# An antibody Fv against an immunity protein 45 domain

The target was an immunity protein 45 domain-containing protein from Gammaproteobacteria, possibly a single domain of it.

Target sequence: MKLVDCNMDWFPHGTVFRLPGKYPYENLVDFMVYDPAITDRGQGLMVSSGYKAGLILVLLPKESSTKGDLYRHSIEKNWLIKNWSQWVYPECPVSEVYVSEGYNAEPISMALT

Starting Fv, with heavy chain (HC) and light chain (LC) each numbered sequentially: VH: EVQLVQSGAEVKKPGASVKVSCKASGYTFTDYYIYWVRQAPGQGLEWIGEIDPGDGSANFNEKFKSRATLTVDTSTSTAYLELSSLRSEDTAVYYCARLSETSYWGQGTLVTVSS VL: DIQMTQSPSSLSASVGDRVTITCKASQNVFSMFAWFQQKPGKAPKGLIYSASTLFSGVPSRFSGSGSGTDFTLTISSLQPEDFATYYCQQGYGKDYTFGQGTKVEIK

In silico complex, binder last:
Amino acid sequence: MKLVDCNMDWFPHGTVFRLPGKYPYENLVDFMVYDPAITDRGQGLMVSSGYKAGLILVLLPKESSTKGDLYRHSIEKNWLIKNWSQWVYPECPVSEVYVSEGYNAEPISMALT
Amino acid sequence: EVQLVQSGAEVKKPGASVKVSCKASGYTFTDYYIYWVRQAPGQGLEWIGEIDPGDGSANFNEKFKSRATLTVDTSTSTAYLELSSLRSEDTAVYYCARLSETSYWGQGTLVTVSS
Amino acid sequence: DIQMTQSPSSLSASVGDRVTITCKASQNVFSMFAWFQQKPGKAPKGLIYSASTLFSGVPSRFSGSGSGTDFTLTISSLQPEDFATYYCQQGYGKDYTFGQGTKVEIK
């Protein structure tokens, strides 16, 4: 489902964003939400597909995160949409980004035609 | 040692308000959220809300949002739950908690609402 | 709101038994999920957070698994102090809903 159209209000660790990539990424690239374990920052995004898998893409600012100690370690959707170009990947408009709950063991088939 | 010590039992009439205190000690009060949970007699647990003592911002269970107020006093390391427009179904034990990688709970405060 | 349904509502078991309790969410809660233990007249105690991570000081005989909608608490070898009521809780929805509880009793 497209990020801008999804019903999720926030994106916990393990959420995957799939989008058209440009060099040095493949034609489709995945960014995954992860825990940077840094108390003065929000959540992180890492490249989770292709040749650059494992690359830390960005550490988002604290205001991008939902609040709370026990549960709320997620990226807020409205913040992410508003700030995508500045913080994440301006080479792809946020309207072309797809979101999924994470990986499964089966291959993910994406038809961007 | 981390402790959360709550105020004593209360008896209230319908329509009144109650204010339960939760005094924290043994840690930096502003570093952790305070959670509020209640349990009616013979019933399960119900989350009321949580507060960040660092800035006073709170999140509420929508069921309680119109009647519940969460506040803190950082000079005394004390959190407060105020519940207004009390009904008989608000009779419960009210707990405060600090929940992170560790689990610390107050002893509970019985609030009884009866005519 | 998100409903949390525990199974079973109660069970009887002997010391040394392996006990499994399940909790089903009415919608995806990811791993924003916790288990609590409560003994009569006592405050609850956190067992597991983030679906599978033990709270500090919790014995390793407790384990949690699952994500999304289906979650499991396992006690590998039940001890006398484990006879209690167990509650699940989701922390994704705005209401942080608890399950109805599972009472574990001596057989």

However plausible they seem, all structures and binding effects here were computed, not measured.

## The CDRs around target M8, K67 and Y71

The first variant combined LC F30L with LC G93L and was a poorer predicted binder than the starting design, which remained the reference, meaning the best design so far. In CDR-L1, LC F30 had rested against target M8, P12 and E101, while LC G93 in CDR-L3 had no steady partner. The variant could not be placed reliably on the target, so its contacts offered no explanation.

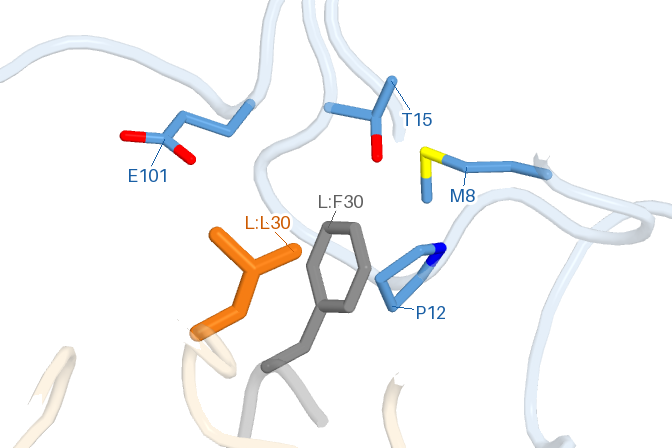
LC F30L near target M8, P12, T15 and E101, with the old side chain gray, the new one orange and target residues blue. Only one of the repeated predictions is pictured each time, with dashes for its possible hydrogen bonds; a bond that most other predictions lack is treated as absent in the text.

Pairing HC D55S with LC G91L was predicted to weaken binding greatly. HC D55 in CDR-H2 had formed a salt bridge with target K67, which neutral serine cannot do. LC G91 in CDR-L3 had only grazed target Y71, and a leucine may have crowded that spot. With no dependable pose, either swap could have been responsible.

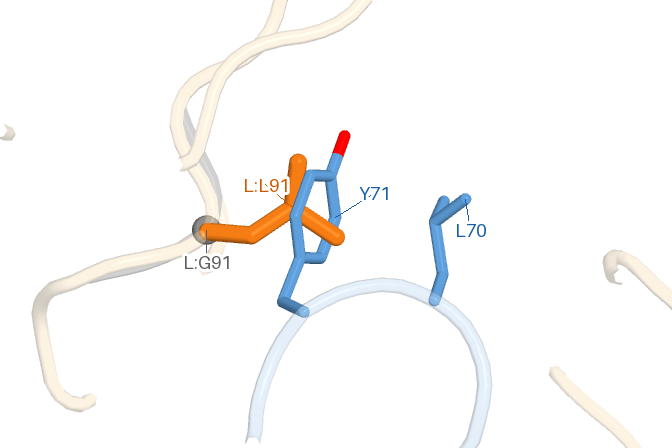
LC G91L near target L70 and Y71, with the variant overlaid on the earlier pose.

HC Y33Q with LC F33V left predicted binding about the same and was not kept. In CDR-H1, HC Y33 had lain along target K67, G68 and D69. Glutamine gave up the K67 contact and a hydrogen bond to the G68 backbone, but kept the main-chain bond to D69 and added one to the D69 backbone. LC residue 33 skimmed target Y71 either way.

Elsewhere, the LC Q89 backbone gained a hydrogen bond to target Y71, while HC Y35 and HC S57 lost theirs to the target's D69 backbone and K67, respectively. Gains and losses may have cancelled.

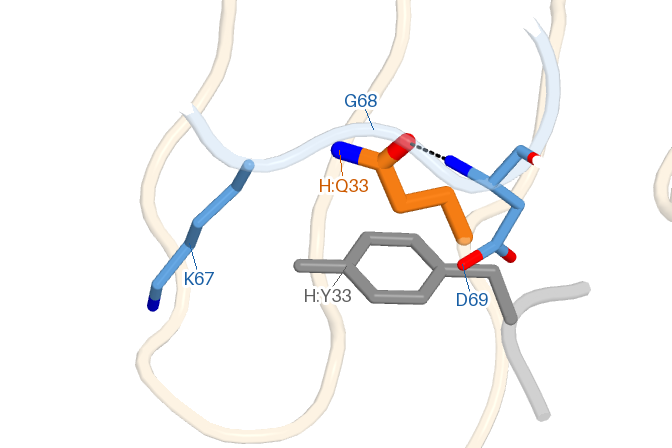
HC Y33Q beside target K67, G68 and D69.

The variant carrying LC N28I and LC G91Q was a far poorer predicted binder. Isoleucine could not supply the hydrogen bond that LC N28 in CDR-L1 had made to target E101, and glutamine put a side chain near target Y71 where glycine had none. The pose was uncertain, but both a polar and a nonpolar replacement of LC G91 had now accompanied large losses, suggesting a problem of space.

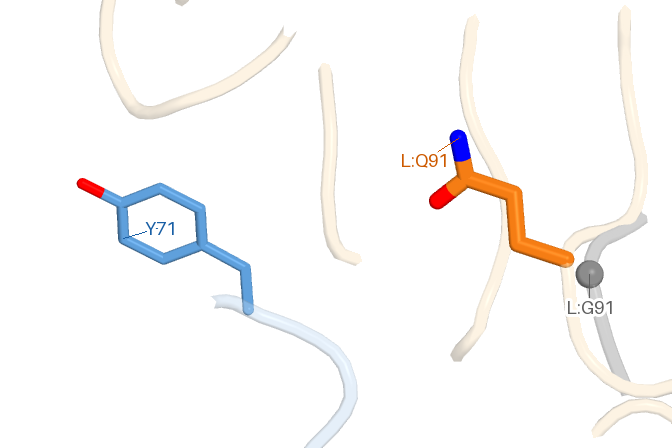
LC G91Q beside target Y71.

## Side chains along the target's K67–Y71 loop

Together, HC Y35F and LC Y96A were expected to hurt binding. HC Y35 in CDR-H1 had touched target L70 and hydrogen-bonded to the backbone of D69 and L70, while LC Y96 in CDR-L3 had leaned on target Y71. The swaps removed a hydroxyl from one tyrosine and the whole ring from the other. Either loss could have mattered, and no trustworthy pose emerged to distinguish them.

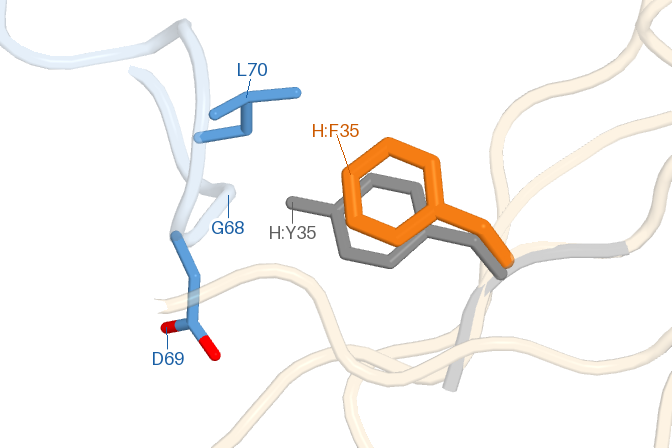
HC Y35F near target G68, D69 and L70, with the variant overlaid on the earlier pose.

HC L99V and LC G91Y gave a much poorer predicted binder. HC L99 in CDR-H3 had made a hydrophobic contact with target L70, which the shorter valine might not reach. Tyrosine at LC 91 again added bulk near target Y71, although the unresolved binding geometry left crowding an inference.

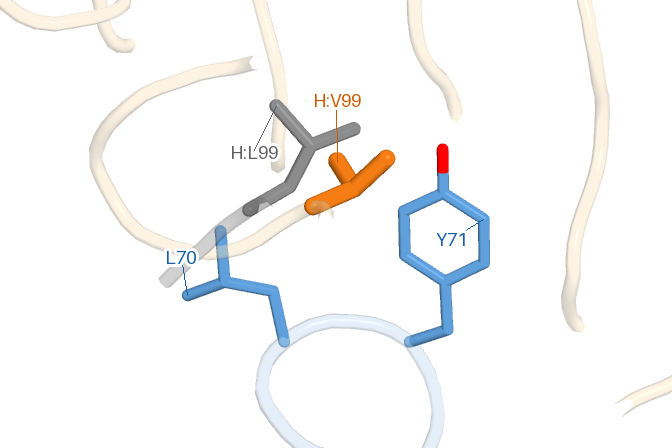
HC L99V beside target L70 and Y71.

Next came HC Y33P with LC F33Y, a pair predicted to weaken binding. Proline lacks a backbone NH and restricts the main chain, so it may have disrupted the backbone hydrogen bond to target D69 that both tyrosine and glutamine had made at HC 33. LC F33 had little contact with target Y71, but an added hydroxyl could have disturbed the antibody's own packing. The pose was too uncertain to check either idea.

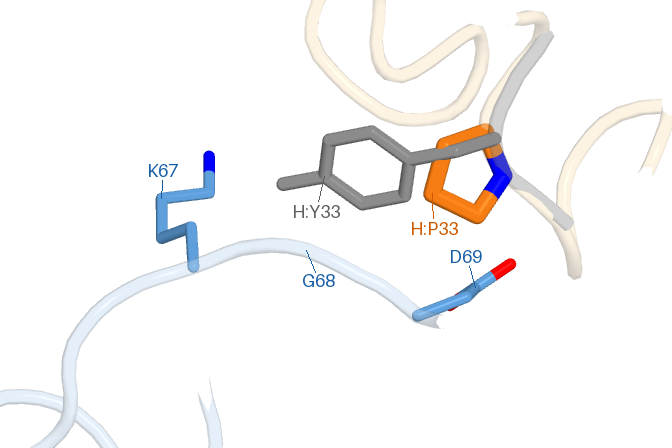
HC Y33P near target K67, G68 and D69, with the variant overlaid on the earlier pose.

## The target's M8–W10 and T66–D69 segments

HC S100L combined with LC F30Q was predicted to strengthen binding greatly, and this variant became the reference. In CDR-H3, serine had scarcely reached target D69, whereas the larger leucine settled against it. LC Q30 kept the contact with target M8, exchanged P12 and E101 for W10, and hydrogen-bonded to the backbone of D9 and W10. An amide can pair with exposed backbone as neither phenylalanine nor the earlier leucine could, which may explain part of the gain.

The pose also shifted. HC E50 and HC N59 gained hydrogen bonds to the backbone of target G68 and T66, respectively, and LC M32 met target K67. HC Y33 lost its contact with target K67 and its bond to G68, and HC S57 lost its bond to K67. Neither swap could be credited alone.

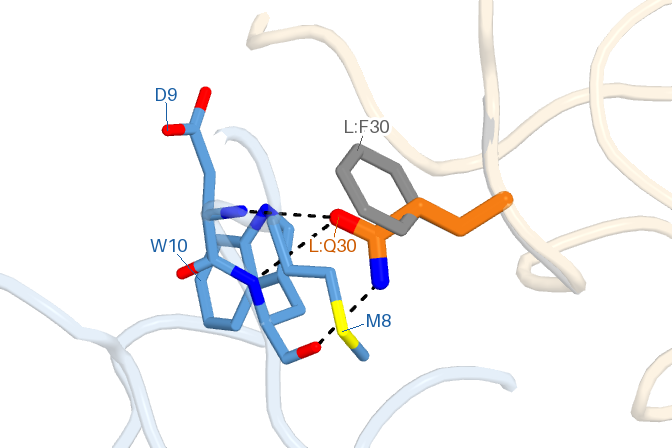
LC F30Q near target M8, D9 and W10, with the old binder overlaid on the new pose.

On this reference, HC N59H plus LC G91H was expected to hurt severely. HC N59 in CDR-H2 had bonded to the backbone of target T66, and the LC G91 backbone to target K67. A histidine ring could have upset either bond, though no reliable placement was found. Every replacement of LC G91 had come with a large loss whatever its partner swap, making that position the common suspect.

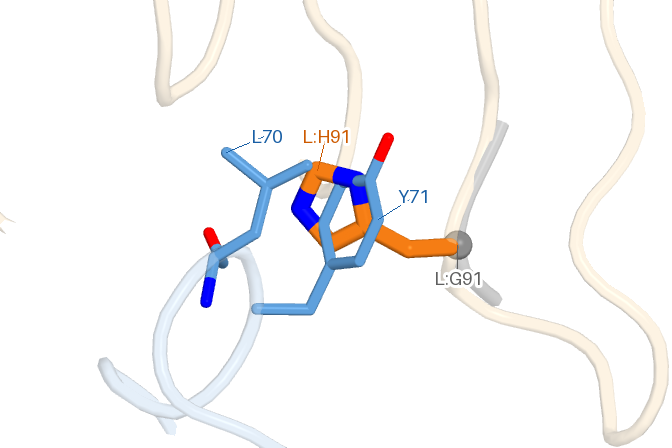
LC G91H near target L70 and Y71, with the variant overlaid on the earlier pose.

HC Y33W with LC G93D made a better predicted binder, and both swaps were carried forward. Tryptophan retained the contacts with target G68 and D69 and the main-chain bond to D69, and its broader ring also reached K67. LC D93 kept glycine's backbone hydrogen bond to target K67. Its negative charge may have suited that lysine, but no salt bridge appeared, and the wider aromatic surface was another plausible cause.

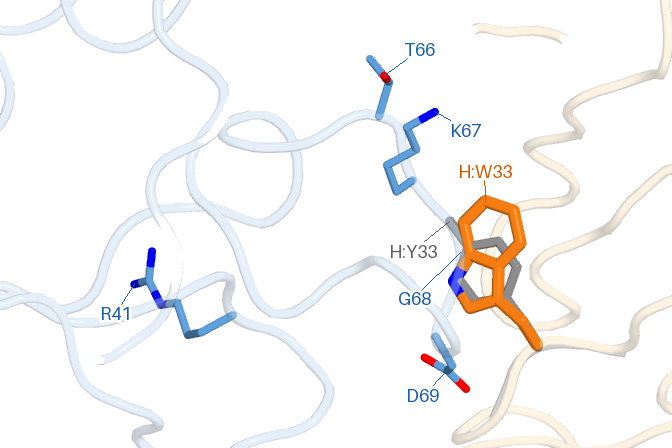
HC Y33W among target R41, T66, K67, G68 and D69.

## The rim near target D69 and H73

Introducing HC Y32D and LC T53I made no appreciable difference to predicted binding, so the reference stood. HC Y32 in CDR-H1 had only brushed target D69. Aspartate placed a like charge nearby, which is normally unfavorable, yet the pair showed no net cost. LC residue 53 in CDR-L2 had no consistent target contact before or after.

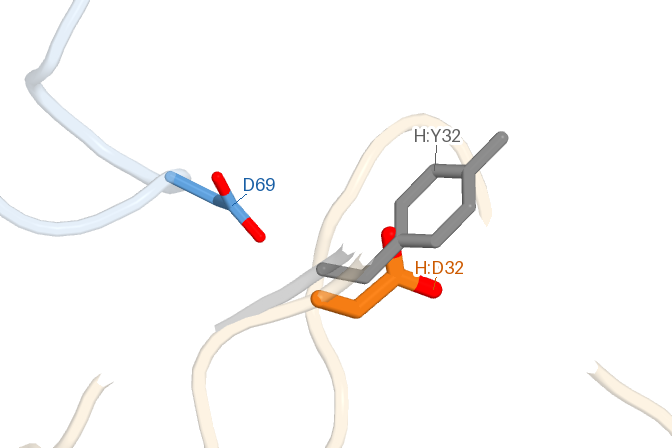
HC Y32D beside target D69.

LC Y49H and LC K94E were expected to help, and their variant became the reference. At framework position LC 49, histidine sat against target H73 just as tyrosine had. LC residue 94 in CDR-L3 remained at the fringe of target K67. These unchanged contacts did not explain the gain, although replacing a positive charge with a negative one near a lysine may have improved the electrostatics.

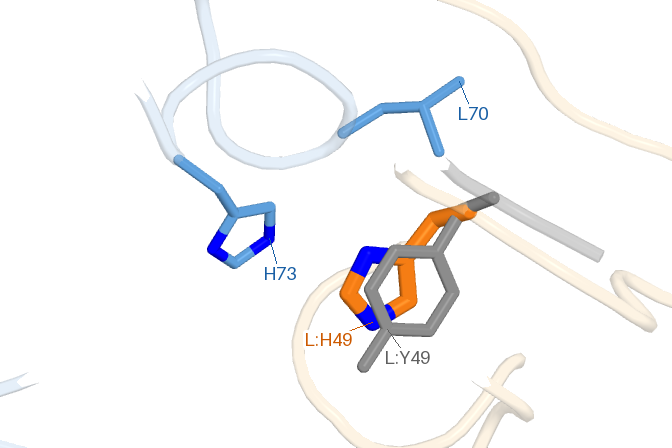
LC Y49H near target L70 and H73.

## The surfaces facing target T66, Y71 and W10

With HC N59Q and LC A34F, binding was predicted to weaken sharply. Glutamine preserved the hydrogen bond to the backbone of target T66. In CDR-L1, phenylalanine touched target L70 as well as alanine's partner, Y71. New hydrogen bonds also linked HC Y35 to target D69 and LC Y92 to the backbone of target D9.

However, HC W33 lost target K67, LC H49 lost target H73, and LC Q89 lost its main-chain bond to target Y71. The bulky ring may have wedged these partners apart, though its effect was not isolated.

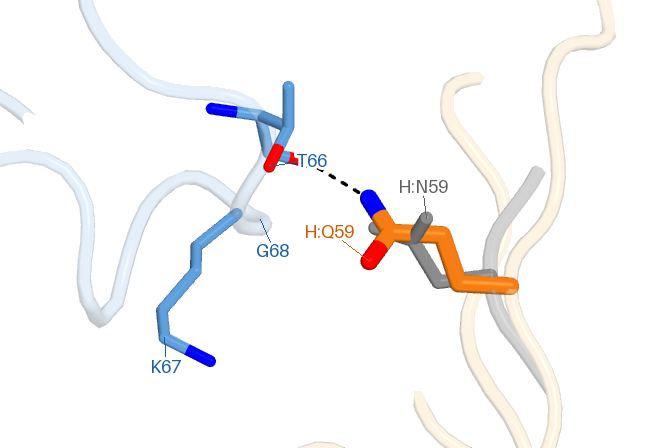
HC N59Q near target T66, K67 and G68.

LC F33S together with LC Y92N produced a far poorer predicted binder. In CDR-L3, LC Y92 had covered target D9 and W10, hydrogen-bonded to D9, and used its backbone to bond to W10 and K67. Asparagine kept only the main-chain bond to W10. LC Q30 also lost its bond to the target's D9 backbone and its packing against W10, and LC Y96 lost target K67.

Removing the tyrosine probably loosened this whole patch. LC residue 33 stayed marginal to target Y71, but serine there could have weakened the support for CDR-L1.

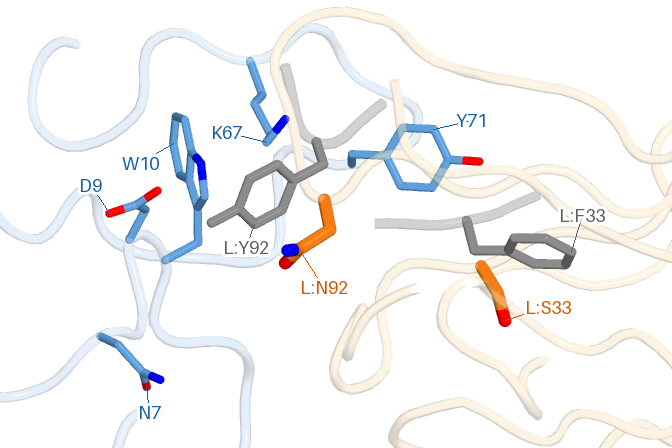
LC Y92N and LC F33S with target N7, D9, W10, K67 and Y71.

The swaps LC E94Q and LC Y96F were expected to hurt substantially. LC Y96 had nestled against target K67 and Y71, whereas phenylalanine made only a glancing contact with Y71. LC residue 94 lost its charge but stayed at the edge of target K67. HC W33 lost its contact with that lysine, and HC E50 and HC N59 lost their bonds to the target backbone.

A new bond from HC Y35 to target D69 and a contact between LC M32 and target T66 apparently did not compensate. The tyrosine hydroxyl, the negative charge or both may have helped to position the target loop.

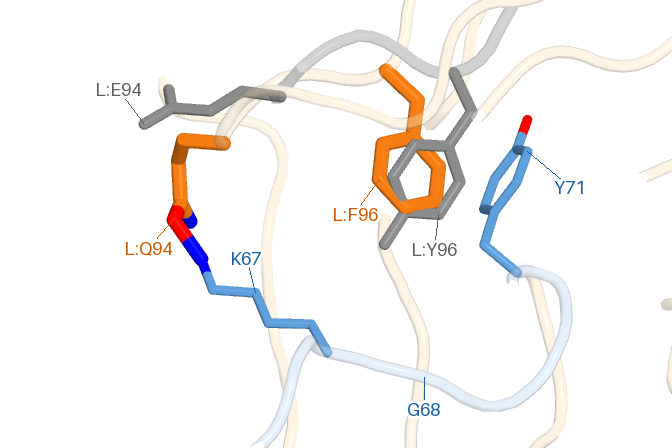
LC Y96F and LC E94Q near target K67, G68 and Y71.

## The whole interface

The best design carried HC Y33W and S100L together with LC F30Q, Y49H, G93D and K94E. It was a far better predicted binder than the start, and its interface was modelled with confidence.

Final Fv: VH: EVQLVQSGAEVKKPGASVKVSCKASGYTFTDYWIYWVRQAPGQGLEWIGEIDPGDGSANFNEKFKSRATLTVDTSTSTAYLELSSLRSEDTAVYYCARLLETSYWGQGTLVTVSS VL: DIQMTQSPSSLSASVGDRVTITCKASQNVQSMFAWFQQKPGKAPKGLIHSASTLFSGVPSRFSGSGSGTDFTLTISSLQPEDFATYYCQQGYDEDYTFGQGTKVEIK

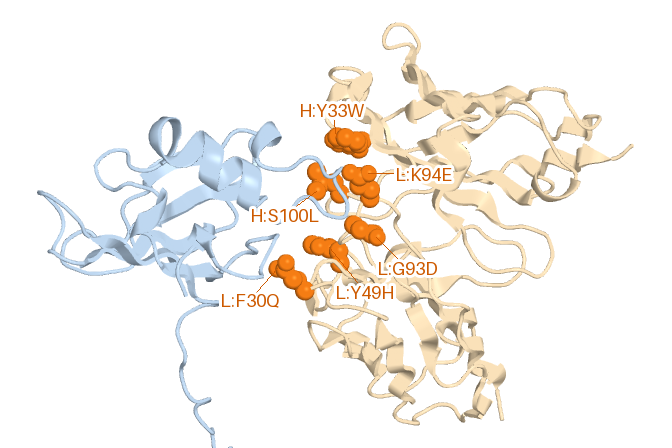
The final complex, with the target pale blue, the binder pale orange and side chains that differ from the start as orange spheres.

The predictions favored a binder that held the target's T66–H73 loop with both chains. A broad aromatic at HC 33 covered target K67–D69, leucine at HC 100 met D69 and R72, and the polar HC E50 and N59 bonded to the loop's backbone. Hydrophobic surfaces from HC Y35, HC L99 and LC F55 surrounded target L70, while LC M32, A34, Q89 and Y96 received target Y71.

At target M8–W10, the preferred partners were a hydrogen-bonding amide at LC 30 and tyrosine at LC 92. Acidic side chains appeared to suit the target's lysines: HC D52 and D55 ended in salt bridges with K62, and LC D93 and E94 lay near K67.

The predictions argued most consistently against replacing glycine at LC 91. They also disfavored variants with bulk at LC 34, proline at HC 33, or loss of tyrosine at LC 92 or LC 96. Because every swap came paired with another, each of these single-position preferences remained an inference.